# Editing a nanobody against a Rothia DUF427 protein

The target is a DUF427 domain-containing protein from an unclassified Rothia.

Target sequence: MRRYTVRAVASGQEIARTSDALLIEGNFYFPSHDVISEALEPARLRTLCVWKGIARYQHVIVNGERISHGAWVYPLPLPWAWFVKGRVAFDVTQGIDVVQESTQTDINSRENRG

Starting nanobody, numbered sequentially along the chain: QVQLVESGGGSVQAGGSLRLSCAASGSSISNYDLAWFRQAPGKGREGVAVIFRGRPLYDAVKGRFTISQDNAKNTLYLQMNSLKPEDTAMYYCAALILEPTSLPGHYTISEAYWGQGTQVTVSS

The predicted pose of the binder on its target:
């Protein structure tokens, strides 16, 4: 299992870290328990993915920086996508980085691909 | 503007069924994509079922809920079966305006018209 870290680009502050990320449609989905909950503020924005269901958006708040709609979750995904239920994804186009950590496990690892 | 009024909520034992109705006025529901959302205490409002372009997306709760519409009655329904205590929430119907994004199959909910909600309480 590869370890991934989410950081705000401007401050370098860690928002999440996990060895259990899922890669779906080019976005990494983090278990909610591996996300700093104080970094997330509920937002009203919703989007529909026709196969995953309705995403609920959150603002990312770190070190005085507010990244509007920088994260989302599928709290009740459709059944063929239930594996993303409750996981938090981050918008890497808004000053958020998802970085794979170079651990000893990369030598023979199978990548977590979506 | 479309106005929506939910009904059919109530208290039921676990394993039971309820059918929610959402009566619309002021506009035809055929002009919208349609959804049911729910909100439990201390949680955000979450989508549980959607009709997208006239076609139900199934199964937000593992096949237990079925969304349907009757355009002649201008009414949206949610059939709720095998109810569990975690389904306890205020249920809202919604008429949605969806705008496509650059990602195929993904839509922004640019506008939503909500009912006032109907309470569903499931006891164990």
């Amino acid at each position: 299992m590869r370890r991934y870290t989410v950081r705000a680009v401007a401050s370098g502050q860690e928002i999440a870290r996990t060895s259990d990320a899922l890669l779906i449609e080019g976005n990494f989905y983090f278990p909610s328990h591996d996300v700093i909950s104080e970094a997330l503020e509920p937002a009203r924005l919703r989007t529909l993915c026709v196969w995953k269901g309705i995403a609920r958006y959150q603002h990312v708040i770190v070190n005085g920086e507010r990244i509007s709609h920088g994260a989302w979750v599928y709290p009740l995904p459709l059944p063929w996508a239930w594996f993303v239920k409750g996981r938090v994804a981050f918008d890497v186009t808004q000053g958020i980085d998802v970085v794979q950590e170079s651990t000893q496990t990369d030598i023979n690892s199978r990548e977590n691909r979506g | 503007q479309v106005q929506l009024v939910e009904s059919g909520g109530g208290s039921v034992q676990a394993g039971g069924s309820l059918r929610l109705s959402c009566a619309a006025s002021g506009s035809s529901i055929s002009n919208y994509d349609l959804a049911w959302f729910r909100q439990a205490p201390g949680k955000g409002r979450e989508g549980v079922a959607v009709i997208f372009r006239g076609r139900p997306l199934y199964d937000a709760v593992k096949g237990r809920f079925t969304i349907s519409q009757d355009n002649a009655k201008n009414t949206l329904y949610l059939q709720m079966n095998s109810l569990k205590p975690e389904d306890t929430a205020m249920y809202y119907c919604a008429a949605l305006i969806l705008e496509p994004t650059s990602l195929p199959g993904h839509y922004t909910i640019s506008e939503a018209y909500w009912g006032q909600g109907t309470q569903v309480t499931v006891s164990s």

All structures and binding effects described here were predicted by computation, and none is an experimental result.

## Step 1: p.Tyr58Leu and p.Leu103Arg

The edits p.Tyr58Leu in CDR2 and p.Leu103Arg in CDR3 were together predicted to strengthen binding. Tyr58 had only grazed target Leu78 and Pro79, whereas Leu58 settled against target Pro79 and Trp80, a nonpolar patch suited to leucine. Leu103 had made no lasting contact, but Arg103 formed a salt bridge with target Glu25, despite lying near the like-charged target Lys52. Binder His106 lost its hydrogen bond to Glu25. Either edit could account for the gain, and both entered the parent sequence, the best design so far.

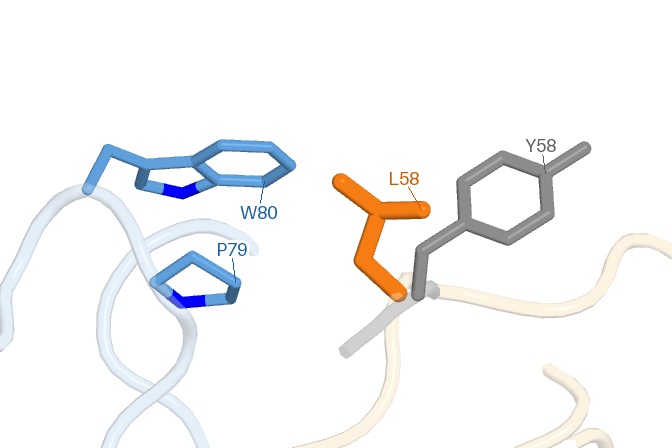
The p.Tyr58Leu edit beside target Pro79 and Trp80, with the old side chain gray, the new one orange and target residues blue. Only one of the repeated predictions is pictured each time, with dashes for its possible hydrogen bonds; the text counts only contacts that most of the models share.

## Step 2: p.His106Trp

The calculation favored p.His106Trp in CDR3. Histidine had rested against target Cys49, and tryptophan kept that contact while also reaching target Trp72. Its larger, more hydrophobic ring probably covered this surface better. The edit was carried forward.

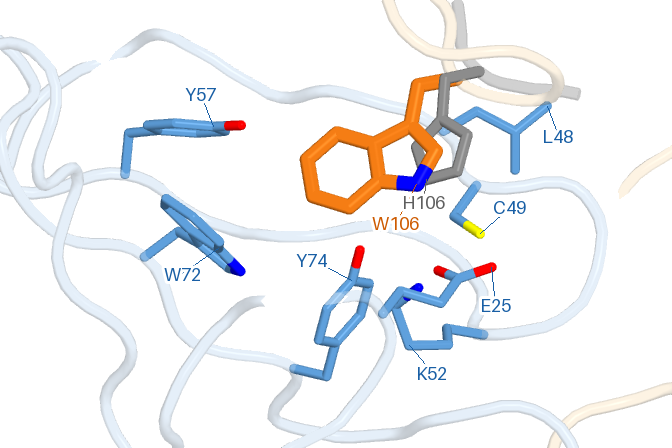
The p.His106Trp edit among target residues including Cys49 and Trp72.

## Step 3: p.Trp106Leu and p.Thr108Ile

Combining p.Trp106Leu and p.Thr108Ile in CDR3 was predicted to boost binding. Leu106 stayed against target Cys49 but gave up Trp72, so that extra reach appeared dispensable. Ile108, like the threonine before it, only brushed target Leu45, Arg46 and Thr47. Binder Arg103 regained its salt bridge to target Glu25, which had lapsed in the Trp106 design. That may have helped, although neither edit could be credited alone. Both joined the parent sequence.

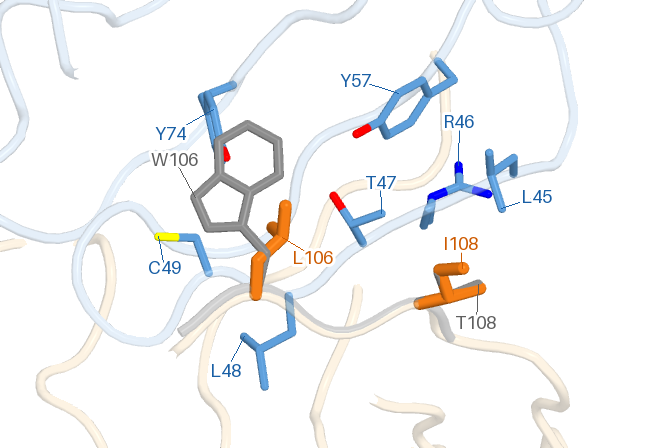
The p.Trp106Leu and p.Thr108Ile edits near target Leu45 through Cys49.

## Step 4: p.Leu98Pro and p.Ile108Leu

With p.Leu98Pro and p.Ile108Leu in CDR3, the nanobody was predicted to bind far worse. Leu98 had lightly touched target Leu48, and Ile108 had skimmed target Leu45 to Thr47. The variant could not be placed reliably on the target. Proline restricts the backbone and may have distorted the loop, but the two edits were not separated. Neither was kept.

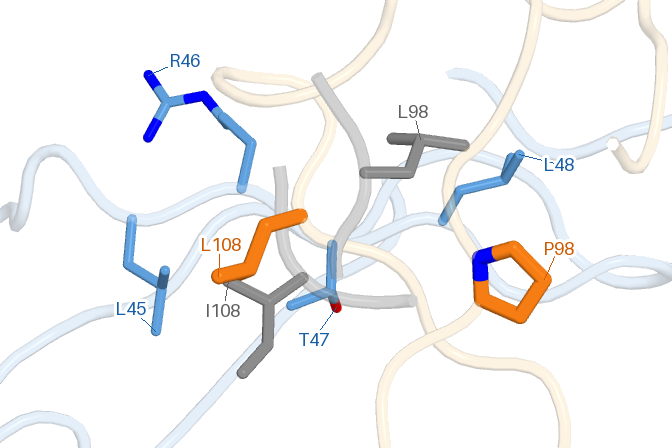
The p.Leu98Pro and p.Ile108Leu edits near target Leu45 through Leu48.

## Step 5: p.Phe52Lys

The CDR2 edit p.Phe52Lys was strongly disfavored by the calculation. Phenylalanine had lain against target Leu48 and Val50, while lysine found no stable partner. Binder Leu57 and Leu58 lost target Leu78 and Pro79, respectively, although binder Lys62 picked up Pro79. A charged side chain was probably a poor replacement for a ring on this hydrophobic surface. Phe52 stayed.

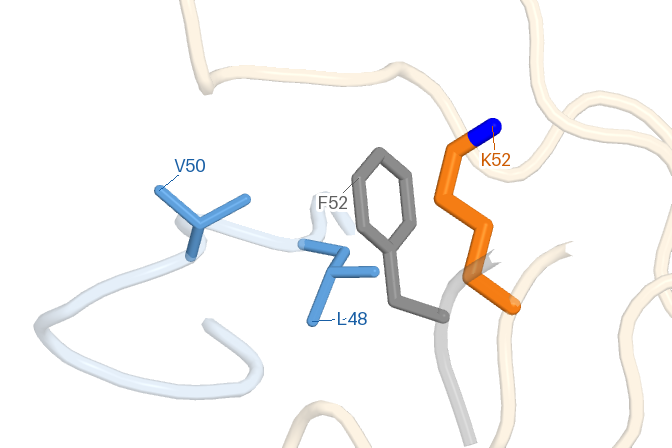
The p.Phe52Lys edit beside target Leu48 and Val50.

## Step 6: p.Leu106His

Restoring the original residue with p.Leu106His was predicted to weaken binding. Both side chains contacted target Cys49, so the contacts did not explain the difference. Since tryptophan had also outperformed histidine, the site seemed to prefer a less polar residue. The parent sequence kept Leu106.

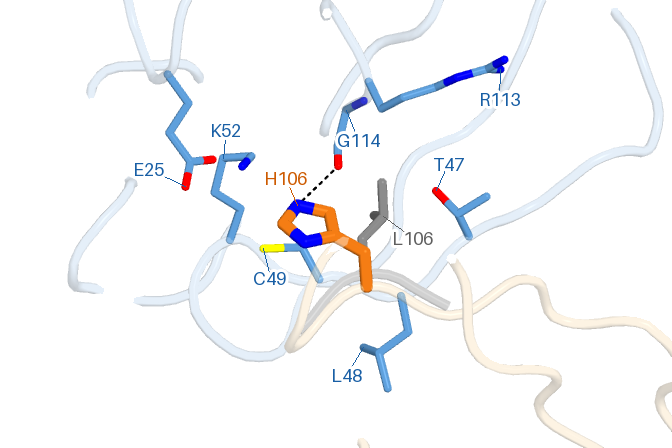
The p.Leu106His edit among target residues including Glu25, Cys49 and Lys52.

## Step 7: p.Leu106Ile and p.Tyr107Gly

The CDR3 pair p.Leu106Ile and p.Tyr107Gly was predicted to diminish binding sharply. In the parent sequence, Leu106 met target Cys49, while Tyr107 covered target Val50 and shared a backbone hydrogen bond with target Leu48. No dependable binding arrangement emerged for the variant. Glycine removed the ring and may have loosened the backbone, though isoleucine could also have contributed. Both edits were dropped.

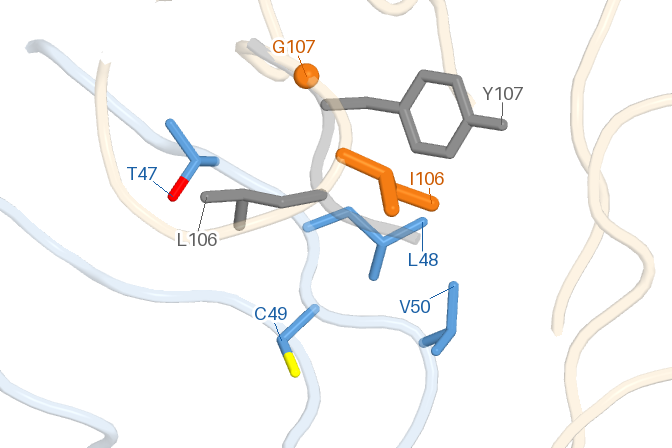
The p.Leu106Ile and p.Tyr107Gly edits beside target Thr47 through Val50.

## Step 8: p.Leu106Ile

On its own, p.Leu106Ile was disfavored by the calculation. Isoleucine preserved the contact with target Cys49, and binder Val48 gained one with target Leu76. However, binder Leu58 lost target Trp80, and the salt bridge from binder Arg103 to target Glu25 disappeared. Branching next to the backbone may have shifted the loop, suggesting that shape mattered as well as hydrophobicity. The edit was discarded, and its milder effect implied that Gly107 had added to the previous step's loss.

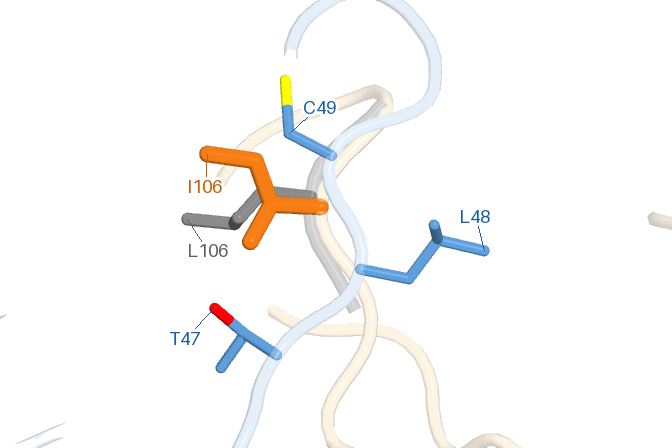
The p.Leu106Ile edit beside target Thr47, Leu48 and Cys49.

## Step 9: p.Phe52Glu

The nanobody carrying p.Phe52Glu was predicted to bind much worse. Glutamate only grazed target Val50 and lost the ring's contact with target Leu48. Binder Phe37 and Arg45 both let go of target Arg46, and binder Val50 left target Ile54. With both charges now disfavored at position 52, the likely cause was the loss of hydrophobic cover. Phe52 was retained.

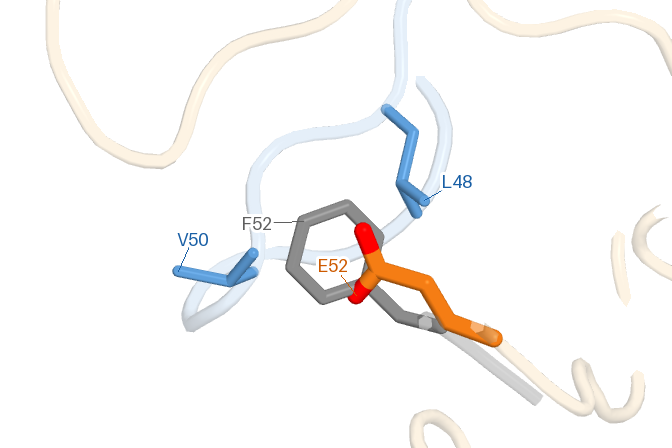
The p.Phe52Glu edit beside target Leu48 and Val50.

## Step 10: p.Gly105Trp

In CDR3, p.Gly105Trp was predicted to weaken binding severely. Gly105 had formed a backbone hydrogen bond with target Val50, and the tryptophan variant had no trustworthy placement. Glycine permits close approach and unusual backbone angles, either of which a bulky residue might have prevented. The parent sequence was unchanged.

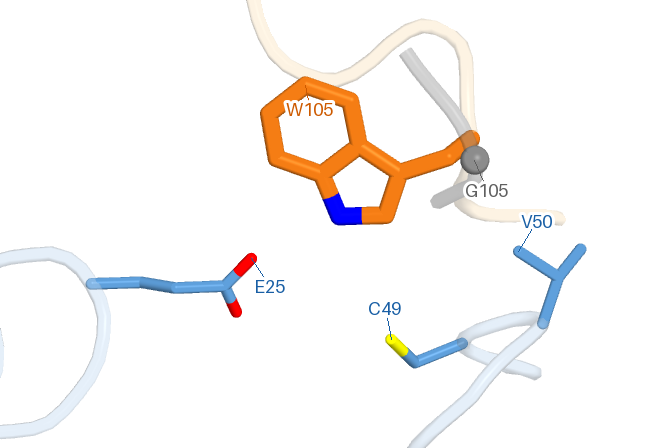
The p.Gly105Trp edit near target Glu25, Cys49 and Val50.

## Step 11: p.Leu106Gly and p.Tyr107Phe

The calculation strongly disfavored p.Leu106Gly with p.Tyr107Phe. Gly106 lost target Cys49 and merely brushed target Leu48. Phe107 kept the backbone bond to Leu48 but no longer covered target Val50. Binder Gly105 lost its backbone bond, and binder Arg103 left target Glu25 for target Leu45 and Thr47. The loop appeared to have rearranged, perhaps for lack of the leucine side chain, though the edits were not tested apart. Neither was adopted.

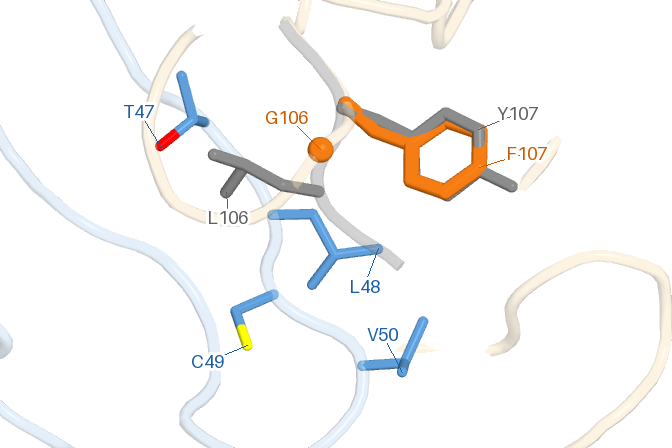
The p.Leu106Gly and p.Tyr107Phe edits beside target Thr47 through Val50.

## Step 12: p.Leu57Tyr and p.Asp59Lys

Together, p.Leu57Tyr and p.Asp59Lys in CDR2 were predicted to diminish binding greatly. Leu57 had spanned target Val50 and Leu78, but tyrosine held only Val50. Asp59 had skimmed target Leu78 and Pro79, and lysine skimmed only Pro79. Binder Leu58 also lost target Pro79 and Trp80, and binder Ala60 lost target Leu76. One or both edits seemed to pull CDR2 off this hydrophobic loop, and the pair was set aside.

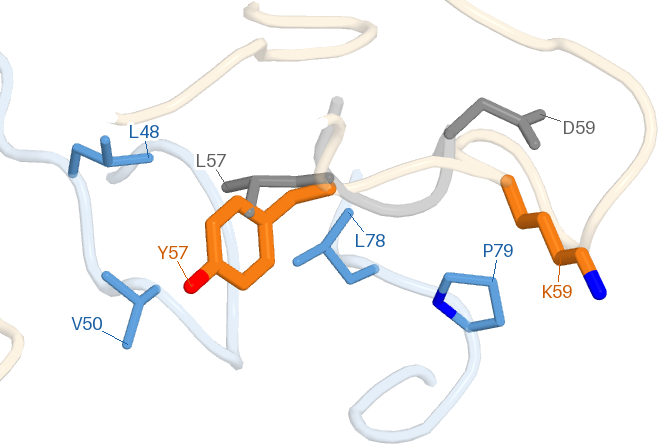
The p.Leu57Tyr and p.Asp59Lys edits near target Val50, Leu78 and Pro79.

## Step 13: p.Asp59Leu and p.Arg103Ala

Pairing p.Asp59Leu with p.Arg103Ala was predicted to weaken binding. Leu59 made firmer contact than aspartate had, nestling against target Leu76 and Leu78, and binder Ala60 gained a backbone hydrogen bond with target Pro77. But Ala103 could not replace the salt bridge to target Glu25, and binder Leu57 lost target Val50 and Leu78. The new contacts apparently did not offset these losses, and neither edit was kept.

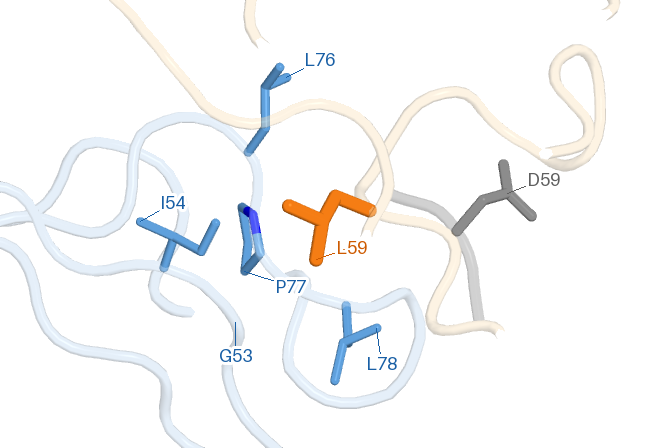
The p.Asp59Leu edit beside target Leu76, Pro77 and Leu78.

## Step 14: p.Tyr107His

The edit p.Tyr107His was disfavored by the calculation. Histidine maintained the backbone bond to target Leu48 but lost tyrosine's contact with target Val50, and binder Arg103 lost its salt bridge. The smaller, more polar ring probably covered the valine poorly. Tyr107 remained.

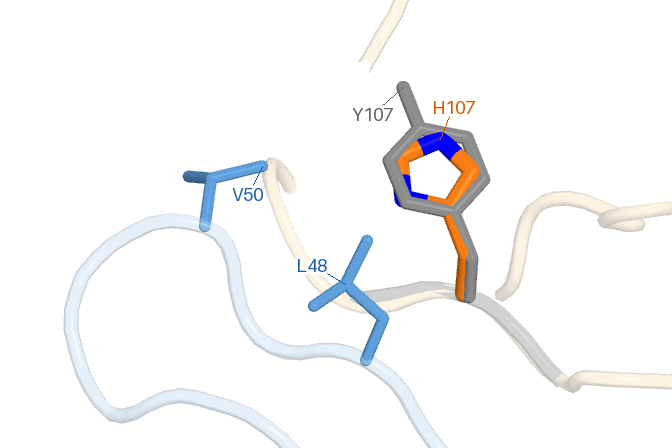
The p.Tyr107His edit beside target Leu48 and Val50.

## Step 15: p.Tyr107Ser

With p.Tyr107Ser, the nanobody was predicted to bind worse. The backbone bond to target Leu48 survived, while the contact with target Val50 vanished. No other contact changed, which pointed to the ring as the useful feature, since serine also offers a hydroxyl. The edit was not carried forward.

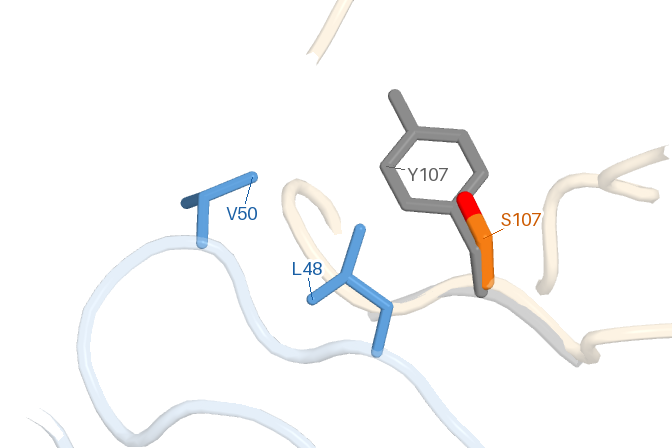
The p.Tyr107Ser edit beside target Leu48 and Val50.

## Step 16: p.Leu106Phe and p.Ile108Asn

The edits p.Leu106Phe and p.Ile108Asn were predicted to diminish binding drastically. Leucine had contacted target Cys49 and isoleucine had grazed target Leu45 to Thr47, but the variant's position on the target was too uncertain to interpret. Position 106 had accepted tryptophan earlier, so bulk alone was an unlikely explanation, and the cause remained unresolved. The parent sequence stood.

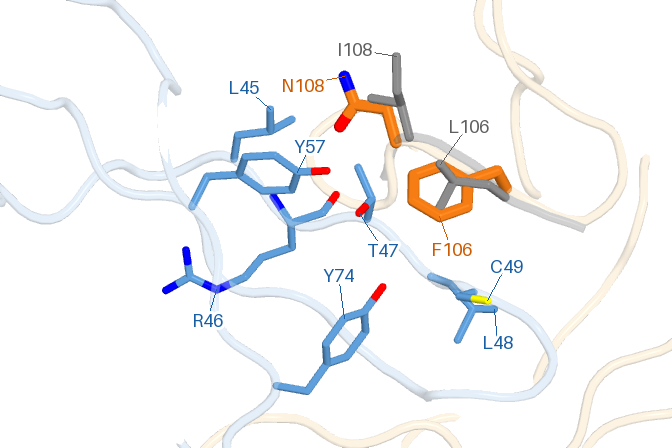
The p.Leu106Phe and p.Ile108Asn edits near target Leu45 through Cys49.

## Step 17: p.Arg103Gln and p.Ile109Leu

The calculation disfavored p.Arg103Gln with p.Ile109Leu in CDR3. Neutral glutamine lost the salt bridge to target Glu25 and found no lasting substitute. Leu109 kept isoleucine's backbone bond and side-chain contact with target Arg46 but lost target Thr47 and Ile54. Binder Leu57 and Leu98 gained contact with target Leu48, while binder Phe37 lost Arg46. Lost charge, altered shape or both could have been responsible, and the edits were dropped.

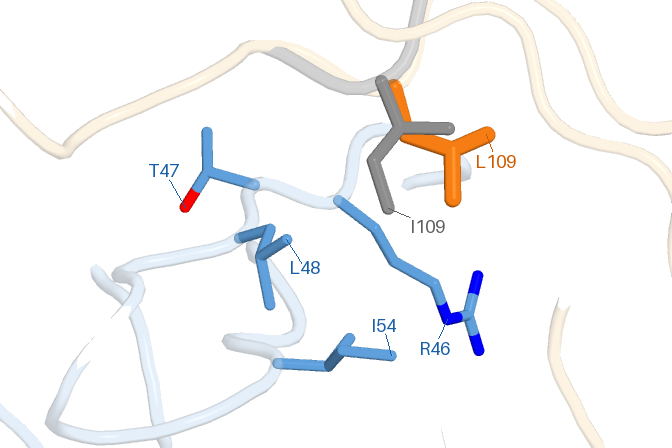
The p.Ile109Leu edit beside target Arg46, Thr47, Leu48 and Ile54.

## Step 18: p.Tyr107Glu

Introducing p.Tyr107Glu was predicted to weaken binding. Like histidine and serine, glutamate preserved the backbone bond to target Leu48 but lost target Val50. The shared pattern suggested that this position needed hydrophobic cover as well as backbone pairing. Tyr107 was kept.

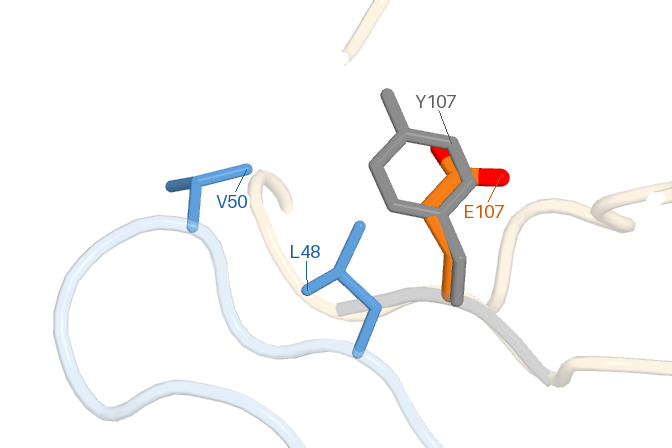
The p.Tyr107Glu edit beside target Leu48 and Val50.

## The final design and what the target prefers

The best design was the parent sequence from step 3, carrying p.Tyr58Leu, p.Leu103Arg, p.His106Leu and p.Thr108Ile. It was predicted to bind far better than the starting nanobody, with a confidently modelled interface.

Final sequence: QVQLVESGGGSVQAGGSLRLSCAASGSSISNYDLAWFRQAPGKGREGVAVIFRGRPLLDAVKGRFTISQDNAKNTLYLQMNSLKPEDTAMYYCAALILEPTSRPGLYIISEAYWGQGTQVTVSS

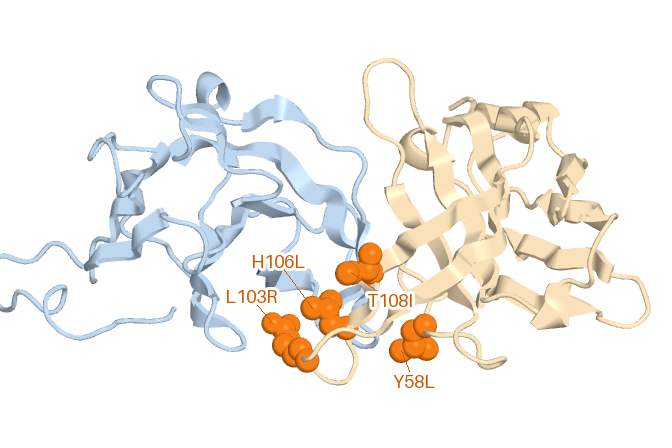
The whole final complex, with the target pale blue, the binder pale orange and the side chains that differ from the start as orange spheres.

The predictions favored a CDR3 that paired its backbone with the target, joining binder Gly105, Tyr107 and Ile109 to target Val50, Leu48 and Arg46, respectively. Along that stretch they preferred glycine at 105, leucine at 106 against target Cys49, and the tyrosine ring at 107 over target Val50. Arginine at 103, facing target Glu25, and isoleucine at 109 also belonged to the preferred design, though both were edited only in pairs.

In CDR2, the predictions favored hydrophobic side chains: Phe52 on target Leu48 and Val50 and, on evidence from paired edits, Leu57 and Leu58 along target Leu78 to Trp80. The unedited binder residues Phe37, Arg45, Glu46, Val50 and Ala60 completed the interface around target Arg46, Leu48, Ile54, Pro75 and Leu76.

The calculations argued against charge at binder position 52, bulk at 105, histidine or isoleucine at 106, and smaller polar or charged replacements at 107. They also disfavored every variant that added glycine or proline to CDR3, although each carried a second edit.